A helical minibinder against a DUF3870 protein

A tyrosine projects from a beta strand of the DUF3870 domain-containing protein from Bacillales, on a surface it shares with a phenylalanine and several small residues. A 63-residue minibinder is modelled with its second and third helices across this surface. All structures and outcomes here come from computational prediction and assessment of the interface, not from measurement.

Target sequence: MGVRNDETIFCTGYSRLPDGMAAKNLYGVMGVGFEIDPESDKIVNASCTFVTNMCNDFIKSILVGHDLKNGVDLPIQKFERRYFGLGKKAIVSAIRDAYNQFEIYKSMTYAEAASE

Starting binder: MSEEERRERIQREIMRRMRRVLRTRKKEAAREAANLYFYFVMKGGEPSEEMKRLLQEVMEILV

Predicted starting complex, target first:
């Protein structure tokens, strides 16, 4: 579930890292966060936990500006073609989980509006 | 109150919620606590080592 700050919402996704990689990453779990403009459904900020600053900046460069009305397959394809570092599959899984949370948020928003 | 002091108060509240998750071990609550941690970091917060340690335990419940 997202947390609003000003007029944005925040959605997160999480995935498990392989055991060998978990020992190299202090947390053993990959997390991705989207800060989203609810009027446009565009990602305005993104962050990935437990990776280097350079890796995090790269992930931001792919995700920021993306319109979530189109799903996440396109940014995932861009990521998969350009990222050859550790945790590739875990990052993809976390991105999909964050998108699922956004869809849940949108369905709750529609349901709330319909019941009023 | 300084911005640093406000961040410390927010951090302590997040950690209190994390400790509650460790007692109840509910996955939904674990996700909510992890979300607060992420949001704190995204807004420029610098988590303490204790907060990072608590997050590790919370994430084991979540996933």
């Amino acid at each position: 579930m997202g947390v609003r700050n000003d007029e944005t919402i925040f959605c997160t996704g999480y995935s498990r890292l392989p055991d060998g990689m978990a020992a190299k990453n202090l947390y053993g779990v990959m997390g991705v966060g989207f800060e989203i403009d609810p009027e446009s459904d565009k990602i305005v900020n993104a962050s990935c936990t437990f990776v280097t600053n350079m890796c995090n900046d790269f992930i931001k460069s792919i995700l920021v500006g993306h319109d979530l009305k189109n799903g996440v397959d396109l940014p995932i394809q861009k990521f998969e073609r350009r990222y050859f570092g550790l945790g590739k599959k875990a990052i993809v899984s976390a991105i999909r989980d964050a998108y699922n949370q956004f869809e849940i948020y949108k369905s709750m928003t529609y349901a709330e509006a319909a019941s009023e | 109150m300084s911005e640093e002091e406000r961040r410390e108060r927010i951090q302590r509240e997040i950690m209190r919620r994390m400790r509650r998750v460790l007692r109840t071990r509910k996955k939904e609550a674990a996700r909510e606590a992890a979300n607060l941690y992420f949001y704190f970091v995204m807004k420029g917060g610098e988590p303490s080592e204790e907060m990072k340690r608590l997050l590790q335990e919370v994430m084991e419940i979540l996933v």

The tyrosine is target Y14, and the phenylalanine is target F10. Every edit is made in the binder, and each design is compared with the parent sequence, the best so far.

F38H/M42W ranks worse than the starting binder. Binder F38 lies across target F10, T12, Y14, G31, V32 and T49, while binder M42 meets target F10 and S47. The new pose is uncertain, but histidine may be too polar for this patch, or tryptophan too bulky.

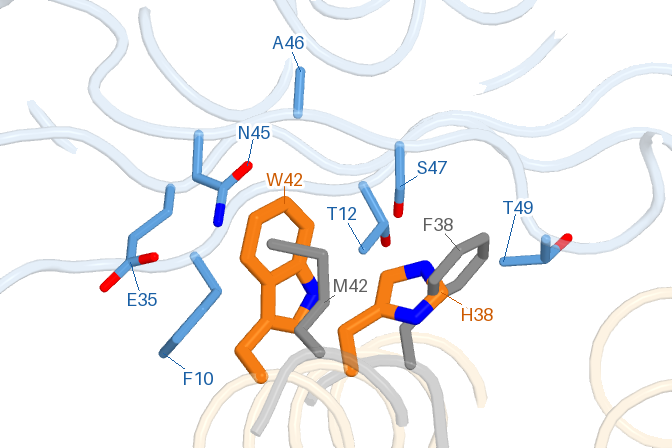
F38H/M42W is shown near target F10, T12 and S47, with old side chains gray, new ones orange and target residues blue. Each close-up shows one of several predicted models, with close polar atoms joined by dashes; the text counts only contacts that most of the models share.

With M1P/K27R/E32A, predicted binding is essentially unchanged, and the parent sequence stays. None of the replaced residues touches the target consistently, which may explain the tolerance, although the variant cannot be placed reliably.

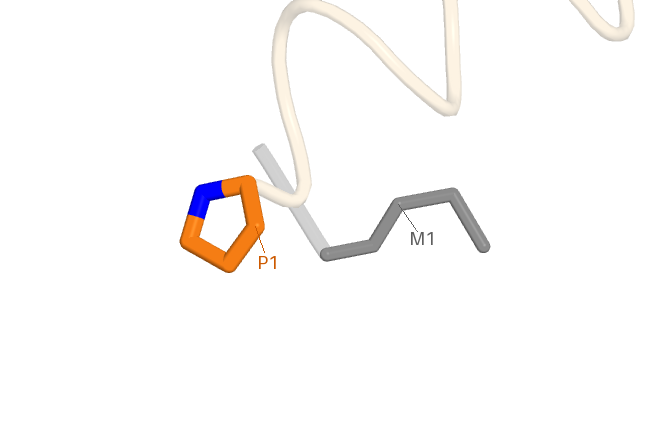
M1P is overlaid on the parent's pose, with no target residue close enough to draw.

F38G/Y39N underperforms in silico. It removes both the broadly packed ring of binder F38 and the ring of Y39, which rests on target F10. No dependable pose emerges, and lost aromatic packing is a likely cause.

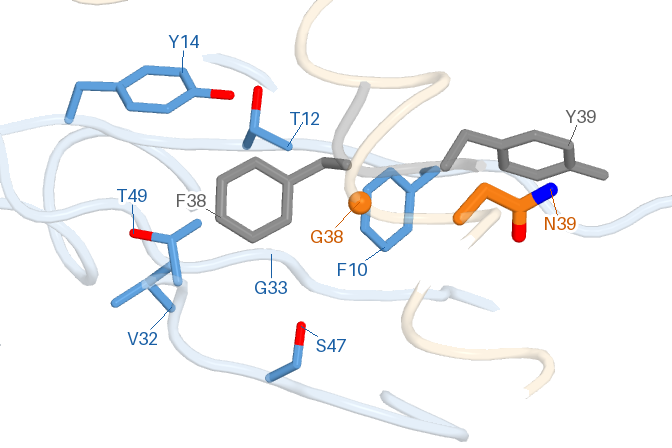
F38G/Y39N appears beside target F10, T12, Y14 and T49.

N35V/M42K/M59L is predicted to destabilize the complex. Valine cannot make the hydrogen bonds of binder N35 to target T12 and Y14, lysine brings charge toward target F10, and leucine reshapes a contact with target Y14 and V29. With the geometry unresolved, these effects cannot be separated.

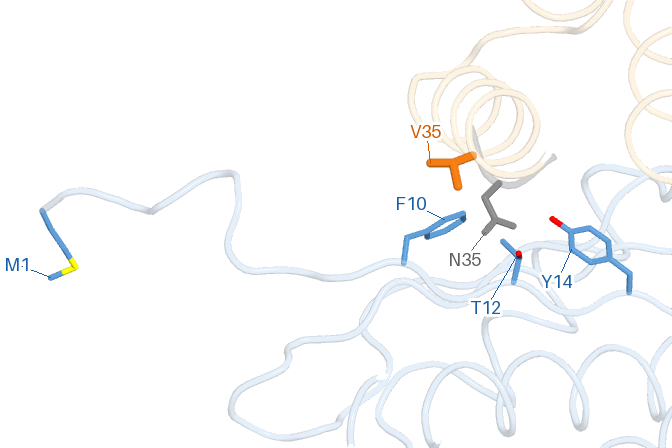
N35V is shown with target F10, T12 and Y14.

E28A/A34P/K52E ranks about level with the parent sequence and is not kept. Binder P34 only grazes target Y14, and the hydrogen bonds to that tyrosine from the binder's A34 backbone and N35 disappear. New packing by binder M42, E60 and V63 against target G33, V29 and S15, respectively, may compensate.

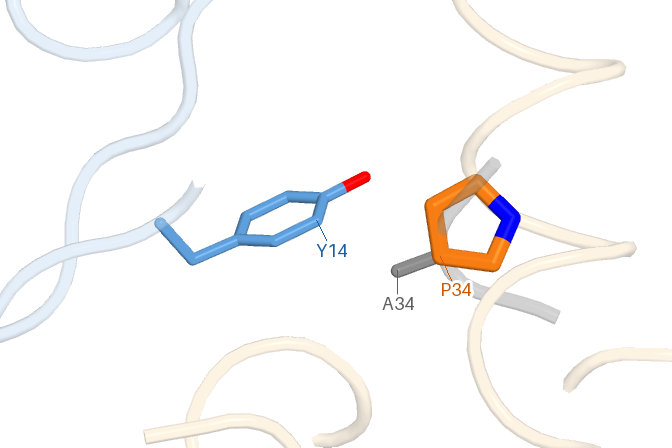
A34P is drawn next to target Y14.

Predicted binding is reduced by A34D/M59L. Binder A34 and M59 both lean on target Y14, from different helices. A carboxylate against that ring could be costly to strip of water, although the pose is unclear and leucine may contribute.

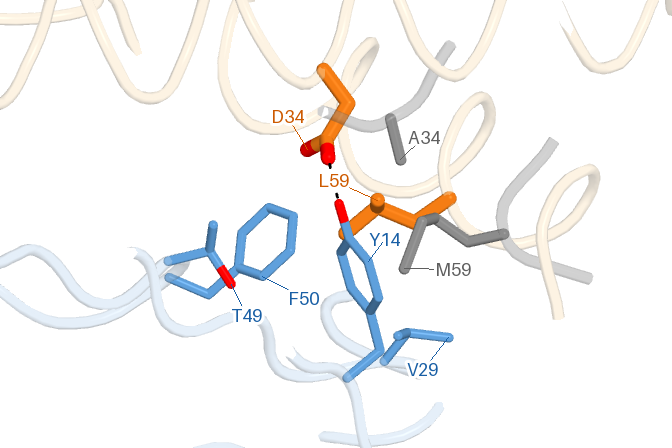
A34D/M59L appears with target Y14, V29, T49 and F50.

A34D/M42F also ranks worse. Aspartate again replaces the alanine beside target Y14, while a rigid ring replaces the flexible methionine near target F10 and S47. The repetition casts suspicion on aspartate, but no trustworthy structure confirms it.

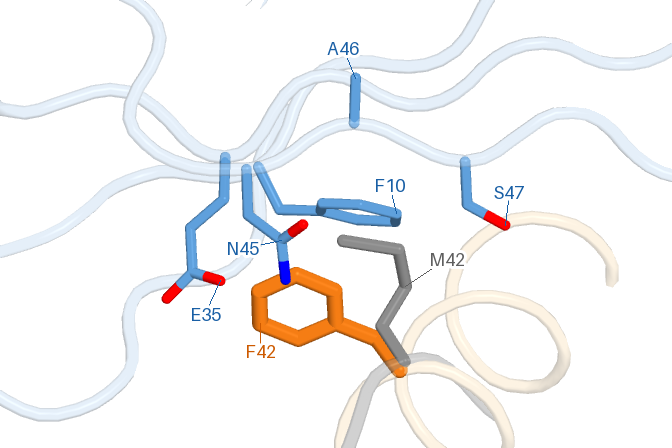
M42F is overlaid on the parent's pose near target F10, N45 and S47.

The A34V/F38N design underperforms in silico. Branched valine may crowd target Y14, and asparagine offers little of the nonpolar surface that binder F38 lays across the strands. Both explanations are tentative, since the binder finds no definite placement.

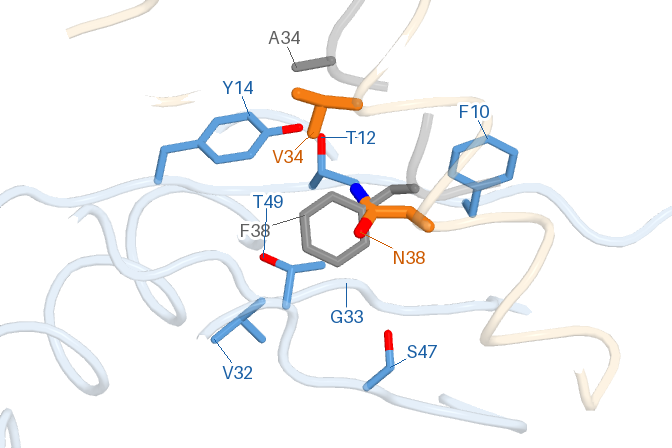
A34V/F38N is shown among target F10, T12, Y14 and V32.

R31W/K52R ranks better and becomes the parent sequence. Binder W31 gives up arginine's salt bridge to target D97, keeps its packing with Y14 and Q101, and adds T12. Binder position 52 shifts from brushing target Y27 to brushing T49 and F50. Binder M42 gains packing with target G33 and F34 and a backbone hydrogen bond to N45. The added contacts may outweigh hydrogen bonds lost to target Y14 and L26, though neither edit can be credited alone.

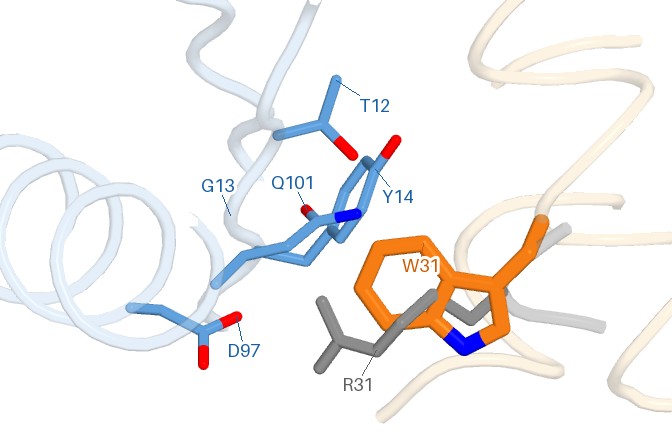
R31W is drawn with target T12, Y14, D97 and Q101.

V41M/Q56E greatly reduces predicted binding. In the new parent sequence, binder Q56 hydrogen-bonds to the backbone of target V29, and binder V41 just reaches target S47. Glutamate lacks glutamine's donor group and methionine needs more room, so either could account for the poorly defined complex.

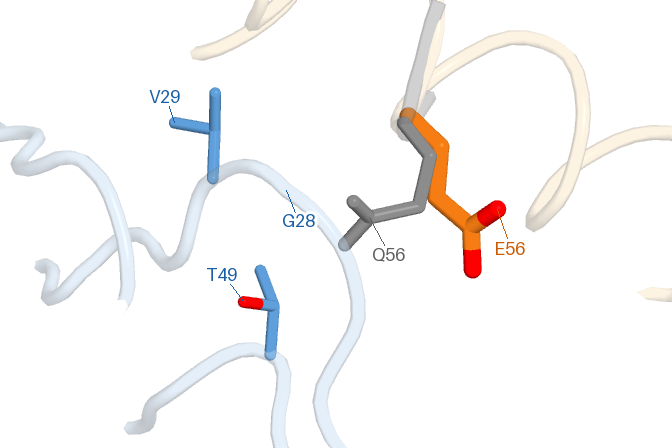
Q56E appears beside target G28, V29 and T49.

F38H/Q56D/L62P ranks far worse. These edits alter the central ring, the hydrogen bond to target V29 and a leucine resting on target Y14, and proline may also fray the third helix. Without a reliable pose, the loss cannot be apportioned.

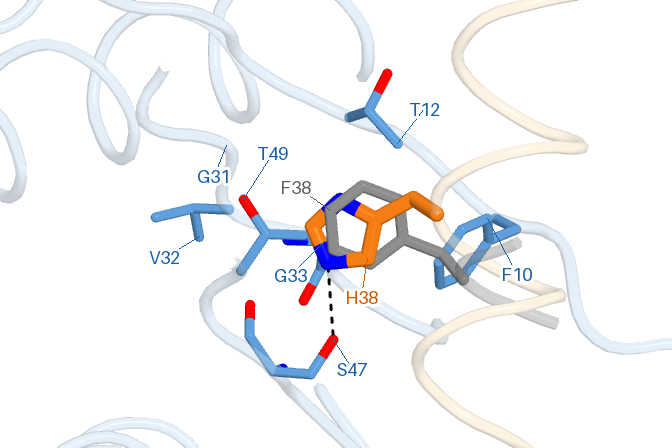
F38H is shown against target T12, G31, V32, G33 and T49.

Y37R/Q56M/L62Q is predicted to destabilize the complex severely. Methionine cannot reproduce glutamine's bond to target V29, glutamine makes the contact with target Y14 more polar, and arginine adds charge near target T49. Any could matter, as the resulting arrangement is uncertain.

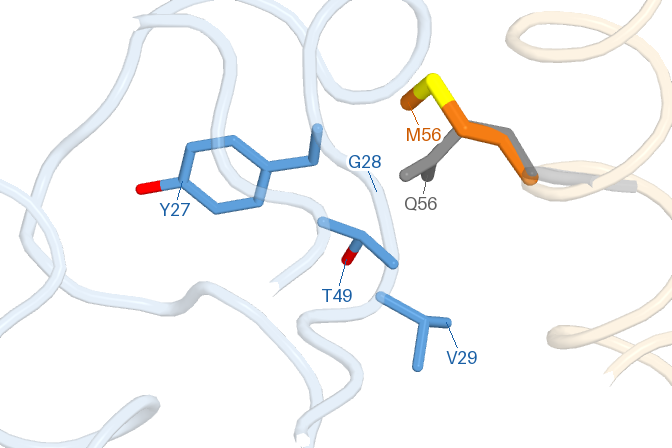
Q56M is overlaid on the parent's pose near target Y27, G28 and V29.

Predicted binding improves with R7L/K27R/N35V, and all three edits are carried forward. Binder positions 7 and 27 make no lasting target contact, while position 35 trades a hydrogen bond to target T12 for packing against F10. That nonpolar pairing plausibly helps, even as binder W31 and F38 lose their packing with target Y14. The earlier setback with N35V may therefore reflect its companion edits or its different parent.

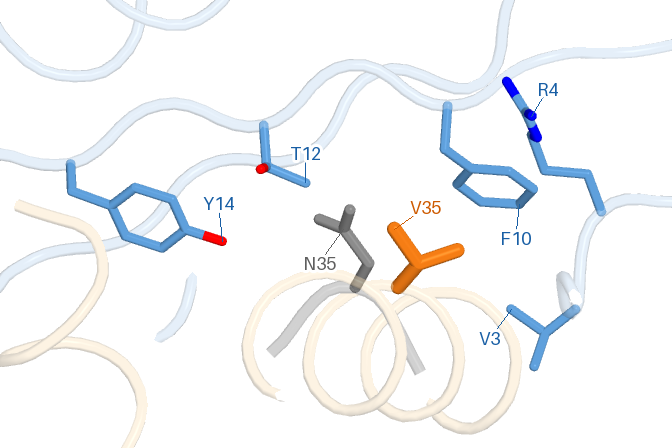
N35V appears with target R4, F10, T12 and Y14.

E32L/L62I underperforms in silico by a wide margin. Binder position 32 still has no steady partner, and I62 meets target Y14 as leucine did, while binder V63 loses touch with target S15. These modest changes do not explain so large a drop.

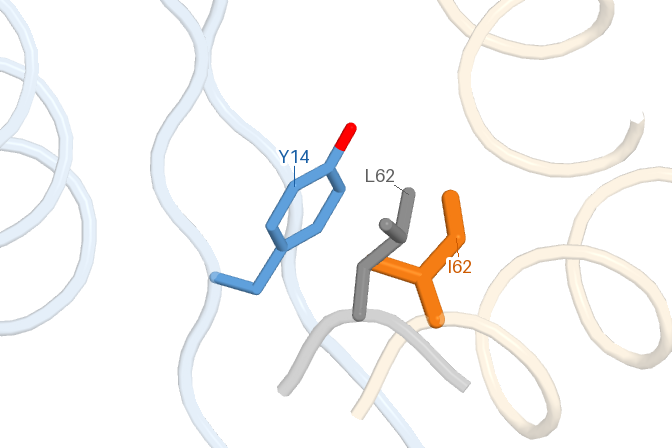
L62I is drawn beside target Y14.

L36K/E60R ranks worse. Binder E60 forms a salt bridge with target R16 and lies against V29, whereas R60 instead hydrogen-bonds to the backbone of target Y27. Binder position 36 stays out of steady contact, so losing the charge pair is the likelier cause.

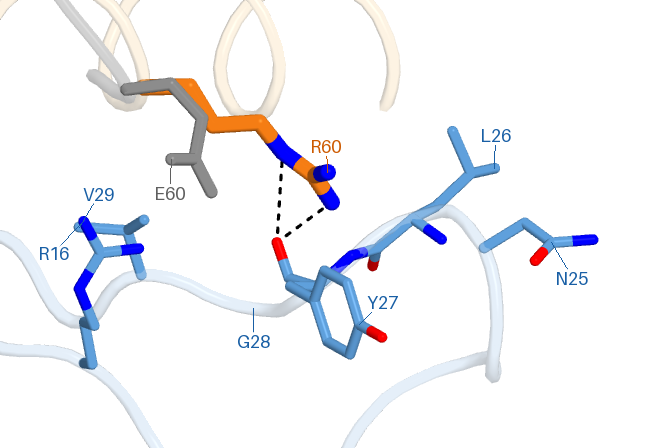
E60R is shown with target R16, Y27 and V29.

W31R/A34G outperforms the parent sequence in silico and replaces it. Binder W31 by now only skims target F10, T12 and Q101, while the restored arginine hydrogen-bonds to the T12 backbone and packs against Q101. Binder G34 lightly touches target T12 and Y14, and binder M59 gains contact with target M30. Removing a methyl group may let the helix settle, but the two edits are not separated.

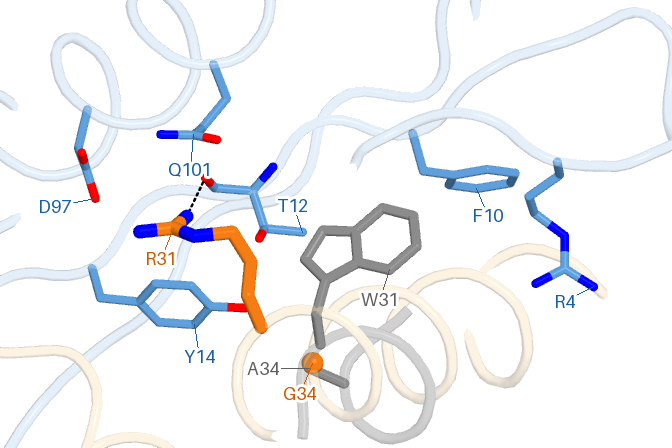
W31R/A34G appears among target T12, Y14, D97 and Q101.

Predicted binding is reduced by G34A/V35N, which restores two starting residues. Binder N35 regains its hydrogen bond to target T12 at the expense of packing with F10, and binder F38 and M59 lose contact with target C48 and M30, respectively. This suggests that glycine and valine together seat the helices better.

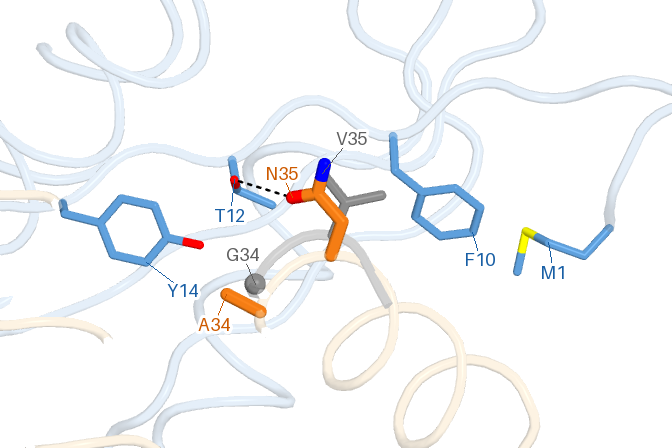
G34A/V35N is drawn with target F10, T12 and Y14.

The best design is thus the one produced by W31R/A34G. It differs from the start by R7L/K27R/A34G/N35V/K52R, ranks far better, and has a confidently predicted interface.

Final binder: MSEEERLERIQREIMRRMRRVLRTRKREAAREAGVLYFYFVMKGGEPSEEMRRLLQEVMEILV

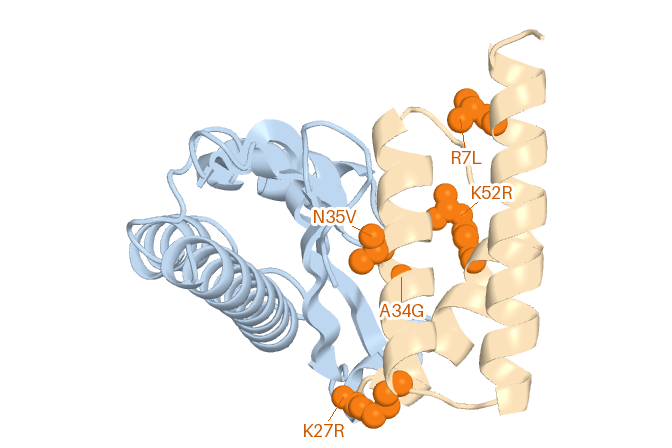
The final complex shows the target in pale blue and the binder in pale orange, with side chains that differ from the start as orange spheres.

On the binder's second helix, the predictions favor a nonpolar face fitted to the target's strands. Aromatic F38 covers the patch around target G31 and G33, where the absence of side chains presumably leaves room for a ring. Flexible M42 reaches target F10 and N45 to S47, and binder V35 and Y39 also pack against F10. Glycine at binder position 34 is favored in combination with V35. Polar contacts flank this face, from binder R31 to the target T12 backbone and from binder K43 to target E35.

On the third helix and the chain end, the predictions favor nonpolar M59, L62 and V63 around target Y14, a glutamine at 56 to bond with the target V29 backbone, and an acid at 60 opposite target R16. They disfavor designs with small or polar residues at binder position 38, aspartate at 34, aromatic or charged residues at 42, arginine at 60, or replacements for Q56 or L62. Because every design combines edits, these preferences describe a pattern and do not establish the effect of any single residue.